The target was a PadR family transcriptional regulator from Chloroflexota.

Target sequence: MKLSDTQQHVLLALVRGATLKAHRYLDGAKSYKLHLLDGAVETISSSTMDALKDKGLIDSNKKFPAATYLLTEQGRKVAESLDSGPIRPLSAKNYG

Starting binder sequence: SGEAEELMDYLEEMMREAAEEVEGDEEYRKELEQFIQFLEEMYEYYEEVKEEGKEELIKKILEVLKEMREELEDFLEDFRESQ

This is the structural model for those sequences.
Amino acid sequence: MKLSDTQQHVLLALVRGATLKAHRYLDGAKSYKLHLLDGAVETISSSTMDALKDKGLIDSNKKFPAATYLLTEQGRKVAESLDSGPIRPLSAKNYG
Amino acid sequence: SGEAEELMDYLEEMMREAAEEVEGDEEYRKELEQFIQFLEEMYEYYEEVKEEGKEELIKKILEVLKEMREELEDFLEDFRESQ
């Protein structure tokens, strides 16, 4: 499975305990925020979210209008392999 | 417009019926309250948008309401399958 640096970053953050939140607004806008354990908050693009969803690596907890996106079983396996593999994962630093 | 108002009325009735159905399940009841709160906020927002004559935003509101209907239907289906 090929993963962009941003996709790897999100998966690594999630397996390390970060929270990925989505919010719907009354005017139809949507936002995606990755809340890291150190308190940093990064905006995740809809294209990154769509790619991770299309690959079956994350899924919504189906809450409305604000949802949490969680690793799927496959997403957890992939993220764990990135986190504990014999080769240090490429860092996707400075993603906003 | 009649379409957004009709859909909000439909959603309100659907939520009233859903509340009776999920009454005994605290997790589903709390989740339904999130739908209800959003619809209440939407009524207020819709009235402001309509009064200001912002037709393009009314169309976006209608899209949100249609999505909300679908998600509420999925919520109820999930509940029924979990029983």
């Amino acid at each position: 499975m090929k993963l962009s640096d941003t996709q790897q970053h999100v998966l690594l953050a999630l397996v390390r305990g970060a929270t990925l939140k989505a919010h719907r607004y009354l005017d139809g806008a949507k936002s995606y925020k990755l809340h890291l354990l150190d308190g940093a908050v990064e905006t995740i693009s809809s294209s990154t979210m769509d790619a991770l969803k299309d690959k079956g690596l994350i899924d919504s907890n189906k809450k409305f209008p604000a949802a949490t996106y969680l690793l799927t079983e496959q997403g957890r396996k992939v993220a764990e392999s990135l986190d504990s593999g014999p080769i240090r994962p490429l860092s996707a630093k400075n993603y906003g | 417009s009649g379409e957004a108002e009709e859909l909000m009325d439909y959603l309100e009735e659907m939520m009233r019926e859903a509340a009776e159905e999920v009454e005994g399940d605290e997790e589903y009841r709390k989740e339904l309250e999130q739908f209800i709160q959003f619809l209440e906020e939407m009524y207020e927002y819709y009235e402001e948008v309509k009064e200001e004559g912002k037709e393009e935003l009314i169309k976006k509101i209608l899209e949100v309401l249609k999505e909300m209907r679908e998600e509420l239907e999925d919520f109820l289906e999930d509940f029924r399958e979990s029983q």

All structures and binding outcomes here were computed predictions, and none was measured in an experiment.

## Candidate 1: p.Tyr45Phe

Swapping in p.Tyr45Phe left an equally good predicted binder. On the binder's second helix, Phe45 lay against target Leu26 and Asp27 just as the tyrosine had, suggesting that the hydroxyl added little. The starting design remained the template.

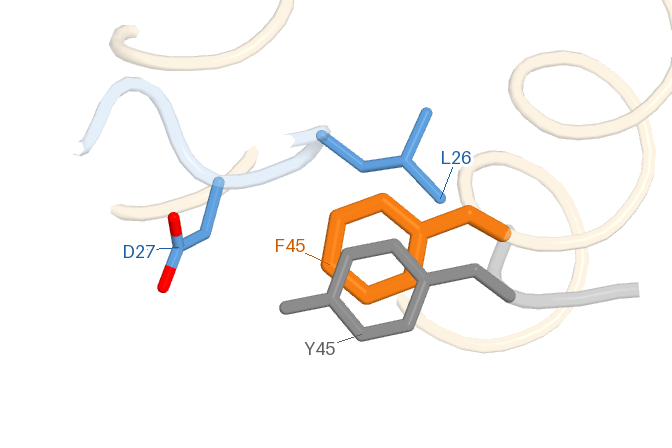
The p.Tyr45Phe site with target Leu26 and Asp27, showing the old side chain in gray, the new in orange and target residues in blue. In every panel, a dashed line is a polar contact in that particular model; only those that persist from model to model count as bonds in the text.

## Candidate 2: p.Tyr45Leu

For p.Tyr45Leu, predicted affinity was lower than the template's. The complex could not be modelled reliably, so leucine's contacts were unknown. Since phenylalanine had been tolerated, covering target Leu26 and Asp27 probably took the reach or flat face of a ring. Tyr45 stayed.

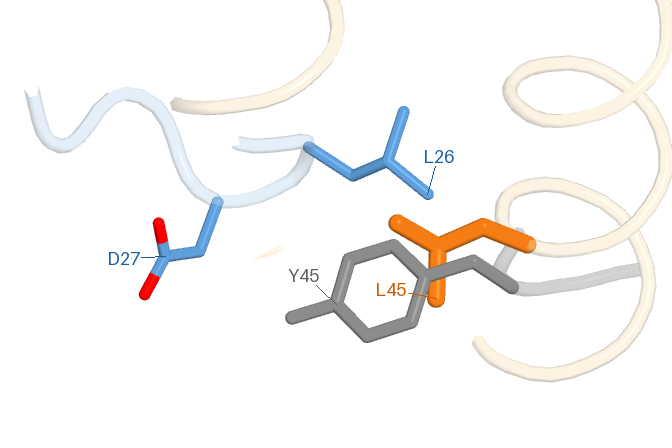
The p.Tyr45Leu site with target Leu26 and Asp27.

## Candidate 3: p.Phe35Ser

With p.Phe35Ser, the design ended up binding much like the template in the prediction. The ring on helix 2 had rested against target Phe64, whereas serine hydrogen-bonded to that residue's backbone. Binder Val64 also met target Phe64, and binder Glu71 met target Lys62, perhaps making up for the missing ring. The template was unchanged.

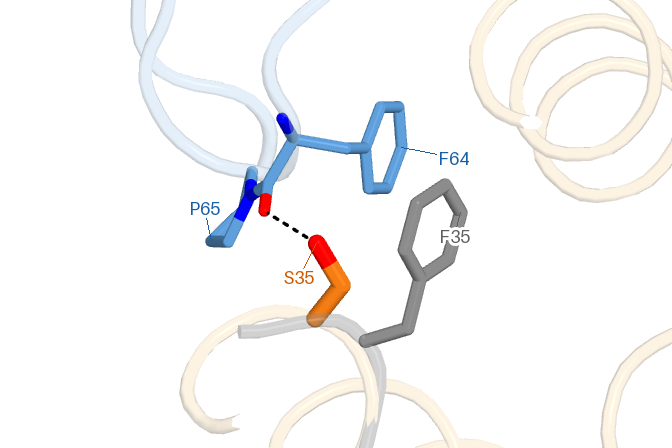
The p.Phe35Ser site with target Phe64 and Pro65.

## Candidate 4: p.Glu31Trp and p.Ile61Met

Predicted affinity with p.Glu31Trp and p.Ile61Met was compromised. In the template, Glu31 on helix 2 formed a salt bridge with target Lys63, and Ile61 on helix 3 grazed target Leu26. The candidate had no dependable binding geometry. Putting a bulky ring in a polar position may have hurt, but the two effects could not be separated. Neither substitution was kept.

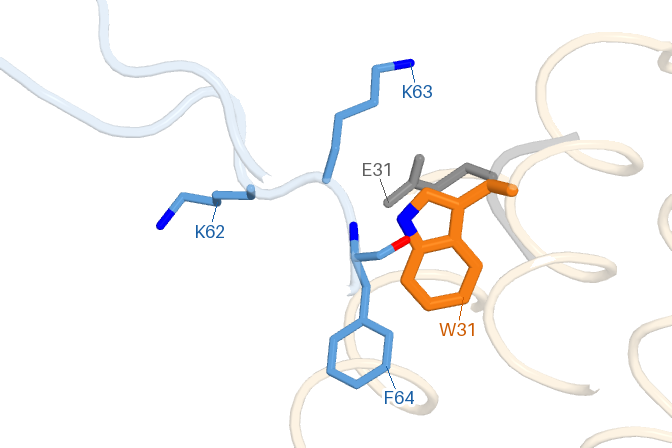
The p.Glu31Trp site with target Lys62, Lys63 and Phe64.

## Candidate 5: p.Glu31Gln and p.Glu41Lys

In the variant with p.Glu31Gln and p.Glu41Lys, the modelled interaction was strengthened. Gln31 gave up the salt bridge but stayed against target Lys63 and hydrogen-bonded to the backbone of target Phe64. Further along helix 2, Lys41 touched target Leu26 as the glutamate had. The new hydrogen bond or the binder's reduced negative charge might have helped, though neither substitution was tested alone. This candidate became the template.

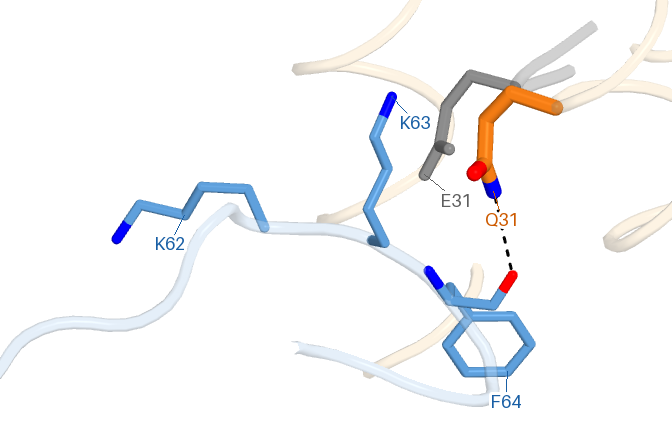
The p.Glu31Gln site with target Lys62, Lys63 and Phe64.

## Candidate 6: p.Glu71Leu

The predicted consequence of p.Glu71Leu for complex formation was a gain. Glu71 on helix 3 had paired with target Arg24 and touched target Phe64. Leucine lost the salt bridge but nestled against target Phe64 and Lys62. A nonpolar side chain probably suited the aromatic ring and the lysine's hydrocarbon stem better, while binder Glu67 still offered Arg24 a counter-charge. Leu71 joined the template.

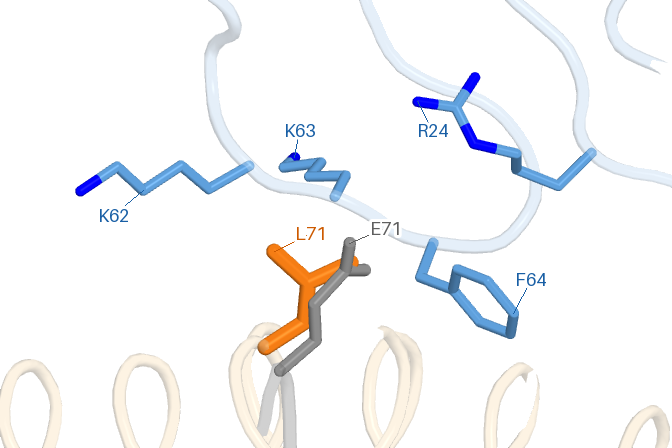
The p.Glu71Leu site with target Arg24, Lys62, Lys63 and Phe64.

## Candidate 7: p.Phe35Trp and p.Phe38Leu

Introducing p.Phe35Trp and p.Phe38Leu left a far weaker predicted binder, whose placement on the target was uncertain. Binder Phe38 had spanned target Tyr25, Leu26, Phe64 and Pro65 from helix 2. Leucine may have underfilled that hydrophobic patch, or Trp35 may have crowded target Phe64. Both phenylalanines were retained.

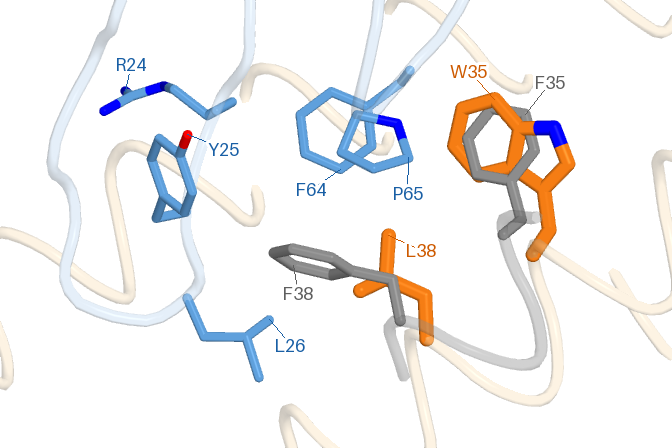
The p.Phe35Trp and p.Phe38Leu sites with target Arg24, Tyr25, Leu26, Phe64 and Pro65.

## Candidate 8: p.Glu67Trp

For p.Glu67Trp, computed affinity was far lower than the template's. Glu67 on helix 3 had lain alongside target Arg24 and formed a salt bridge with it. Tryptophan gave no trustworthy model of the complex. Although its ring can stack with arginine, it apparently could not stand in for the charge, and it was dropped.

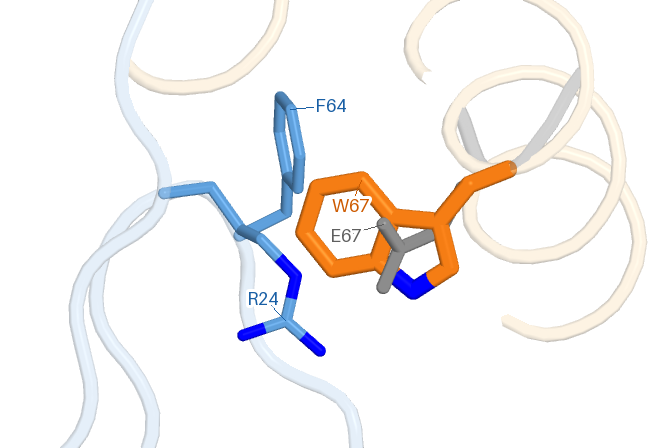
The p.Glu67Trp variant laid onto the template's pose, with target Arg24 and Phe64.

## Candidate 9: p.Glu67Leu

With p.Glu67Leu, the design ended up a much weaker predicted binder, again without a reliable pose. Two nonpolar residues of different sizes had now fared poorly here, pointing to the lost salt bridge more than to bulk. With Leu71 in place, target Arg24 probably depended on binder Glu67, which stayed.

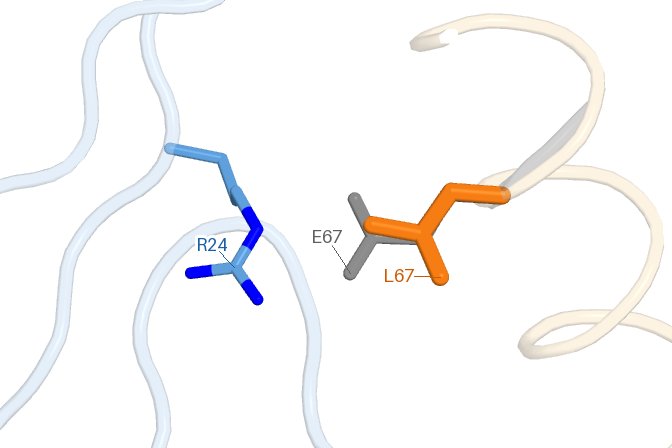
The p.Glu67Leu variant laid onto the template's pose, with target Arg24.

## Candidate 10: p.Gln31Asp and p.Glu81Arg

Predicted affinity with p.Gln31Asp and p.Glu81Arg was improved. Asp31 traded the backbone hydrogen bond to target Phe64 for a renewed salt bridge with target Lys63. Position 81, near the end of helix 3, made no lasting target contact before or after. Elsewhere, binder Leu57 met target Asp27 and binder Val64 met target Arg24. The shorter acid may have allowed closer seating, but an indirect effect of Arg81 was also possible. Both substitutions entered the template.

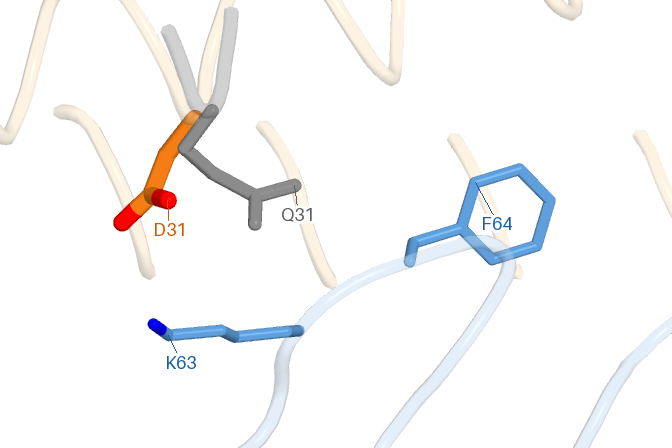
The p.Gln31Asp site with target Lys63 and Phe64.

## Candidate 11: p.Gln34Leu and p.Leu71Pro

In the variant with p.Gln34Leu and p.Leu71Pro, the modelled interaction was greatly weakened, and no clear binding mode emerged. Gln34 on helix 2 had only skimmed target Phe64 and Pro65, while Leu71 had sat against target Lys62 and Phe64. Proline, which lacks the backbone amide hydrogen a helix needs, was the likelier cause, although it was not isolated. The pair was discarded.

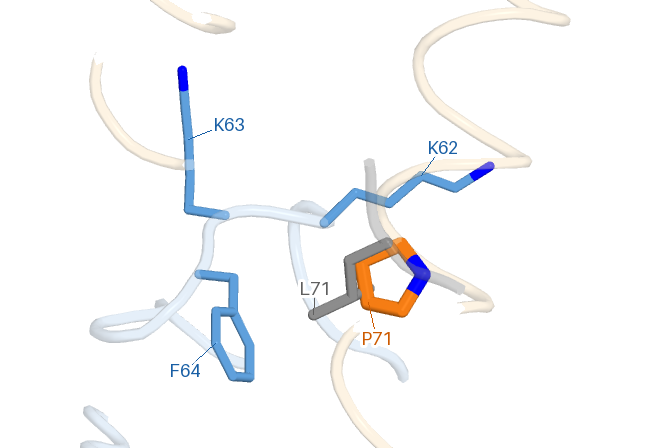
The p.Leu71Pro site with target Lys62, Lys63 and Phe64.

## Candidate 12: p.Lys60Met

The substitution p.Lys60Met made no appreciable difference to predicted complex formation. Both side chains merely brushed target Asp27 and Gly28 from helix 3, so the lysine's charge seemed to contribute little despite the nearby acid. The template kept Lys60.

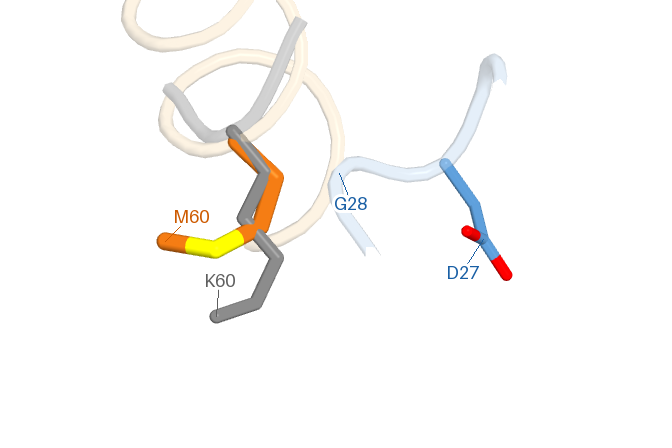
The p.Lys60Met site with target Asp27 and Gly28.

## Candidate 13: p.Phe38Trp and p.Leu71Ile

Swapping in p.Phe38Trp and p.Leu71Ile left a far weaker predicted binder that could not be placed with confidence. Tryptophan may have been too large for the patch that Phe38 covered. Isoleucine, branched nearer the backbone and less suited to helices, may have missed leucine's fit against target Lys62 and Phe64. Either could have been responsible, and neither was adopted.

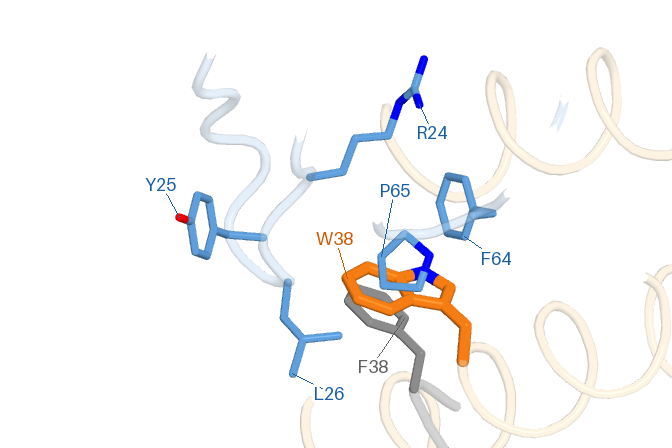
The p.Phe38Trp site with target Arg24, Tyr25, Leu26, Phe64 and Pro65.

## Candidate 14: p.Gln34Met

For p.Gln34Met, predicted affinity was similar to the template's. Methionine made fuller contact with target Pro65 than glutamine had, but this brought no clear benefit, perhaps because it lay at the rim of the interface. Gln34 stayed.

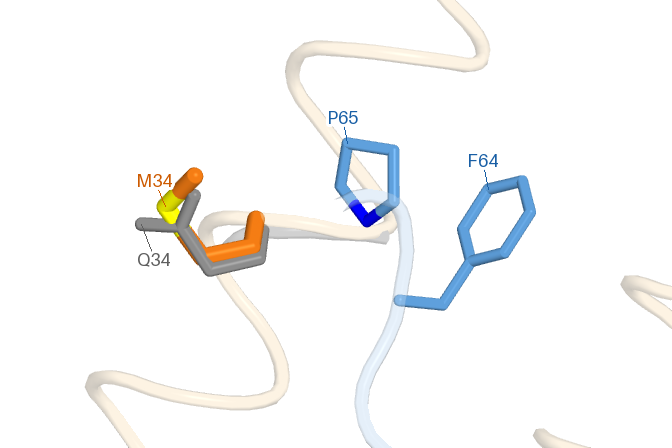
The p.Gln34Met site with target Phe64 and Pro65.

## Candidate 15: p.Met42Gln and p.Ile61Val

With p.Met42Gln and p.Ile61Val, the design ended up a far weaker predicted binder. Gln42 on helix 2 kept methionine's contact with target Leu26 and added a hydrogen bond to its backbone. Val61, like isoleucine, hardly reached that leucine, and binder Leu57 lost touch with target Asp27. These changes did not readily explain so large a drop. Burying a polar amide or loosening the packing between the binder's helices might have contributed. The template stood.

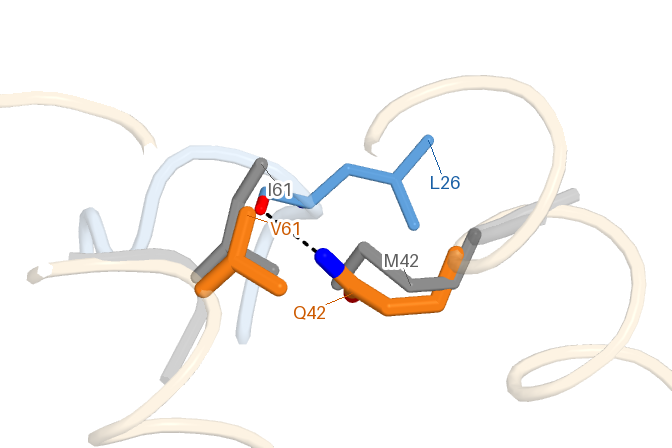
The p.Met42Gln and p.Ile61Val sites with target Leu26.

## Candidate 16: p.Glu63Asp

Predicted affinity with p.Glu63Asp was essentially unaltered. Either acid on helix 3 made only glancing contact with target Arg24, so side-chain length appeared to matter little. Glu63 was retained.

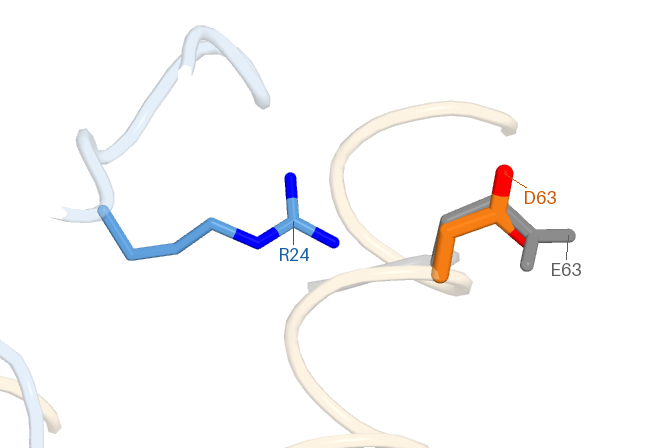
The p.Glu63Asp site with target Arg24.

## The resulting design

The best design was candidate 10, which differed from the start by p.Glu31Asp, p.Glu41Lys, p.Glu71Leu and p.Glu81Arg. It was predicted to bind far better than the starting design, and its interface was modelled with confidence.

Final binder sequence: SGEAEELMDYLEEMMREAAEEVEGDEEYRKDLEQFIQFLEKMYEYYEEVKEEGKEELIKKILEVLKEMRELLEDFLEDFRRSQ

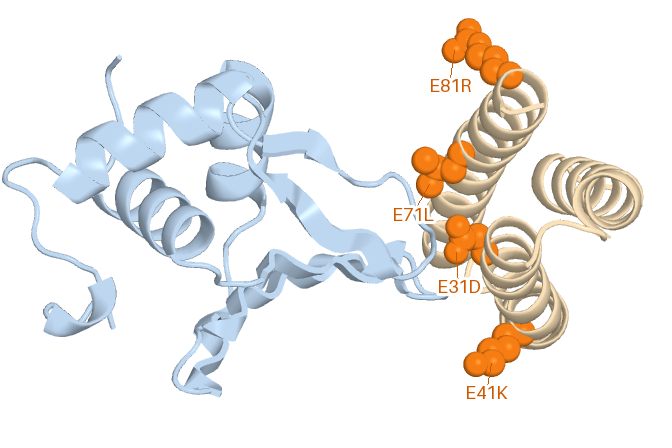
The whole final complex, with the target in pale blue, the binder in pale orange and side chains that differ from the start as orange spheres.

## What the predictions favored

The predictions favored hydrophobic cover for target Tyr25, Leu26, Phe64 and Pro65, supplied by binder helices 2 and 3. Binder Phe38 spanned this patch, with Met42 and an aromatic ring at position 45 beside target Leu26, and Phe35, Met68 and Leu71 around target Phe64. Leucine was preferred to glutamate at 71, even at the cost of a salt bridge.

Two basic target residues called for polar partners. Arg24 favored an acid at binder position 67, and Lys63 was paired with aspartate at 31 in the best design, though glutamine there had also featured in a gain. Lys41 and Arg81 arrived with other substitutions, so their individual worth remained unknown. Binder positions 34, 60 and 63 tolerated the single changes tried, and 35 accepted serine.

The clearest things to avoid were nonpolar residues at 67 and leucine at 45. On the weaker evidence of paired substitutions, the predictions also disfavored resizing Phe38, tryptophan at 31 or 35, proline or isoleucine at 71, and glutamine at 42 together with valine at 61.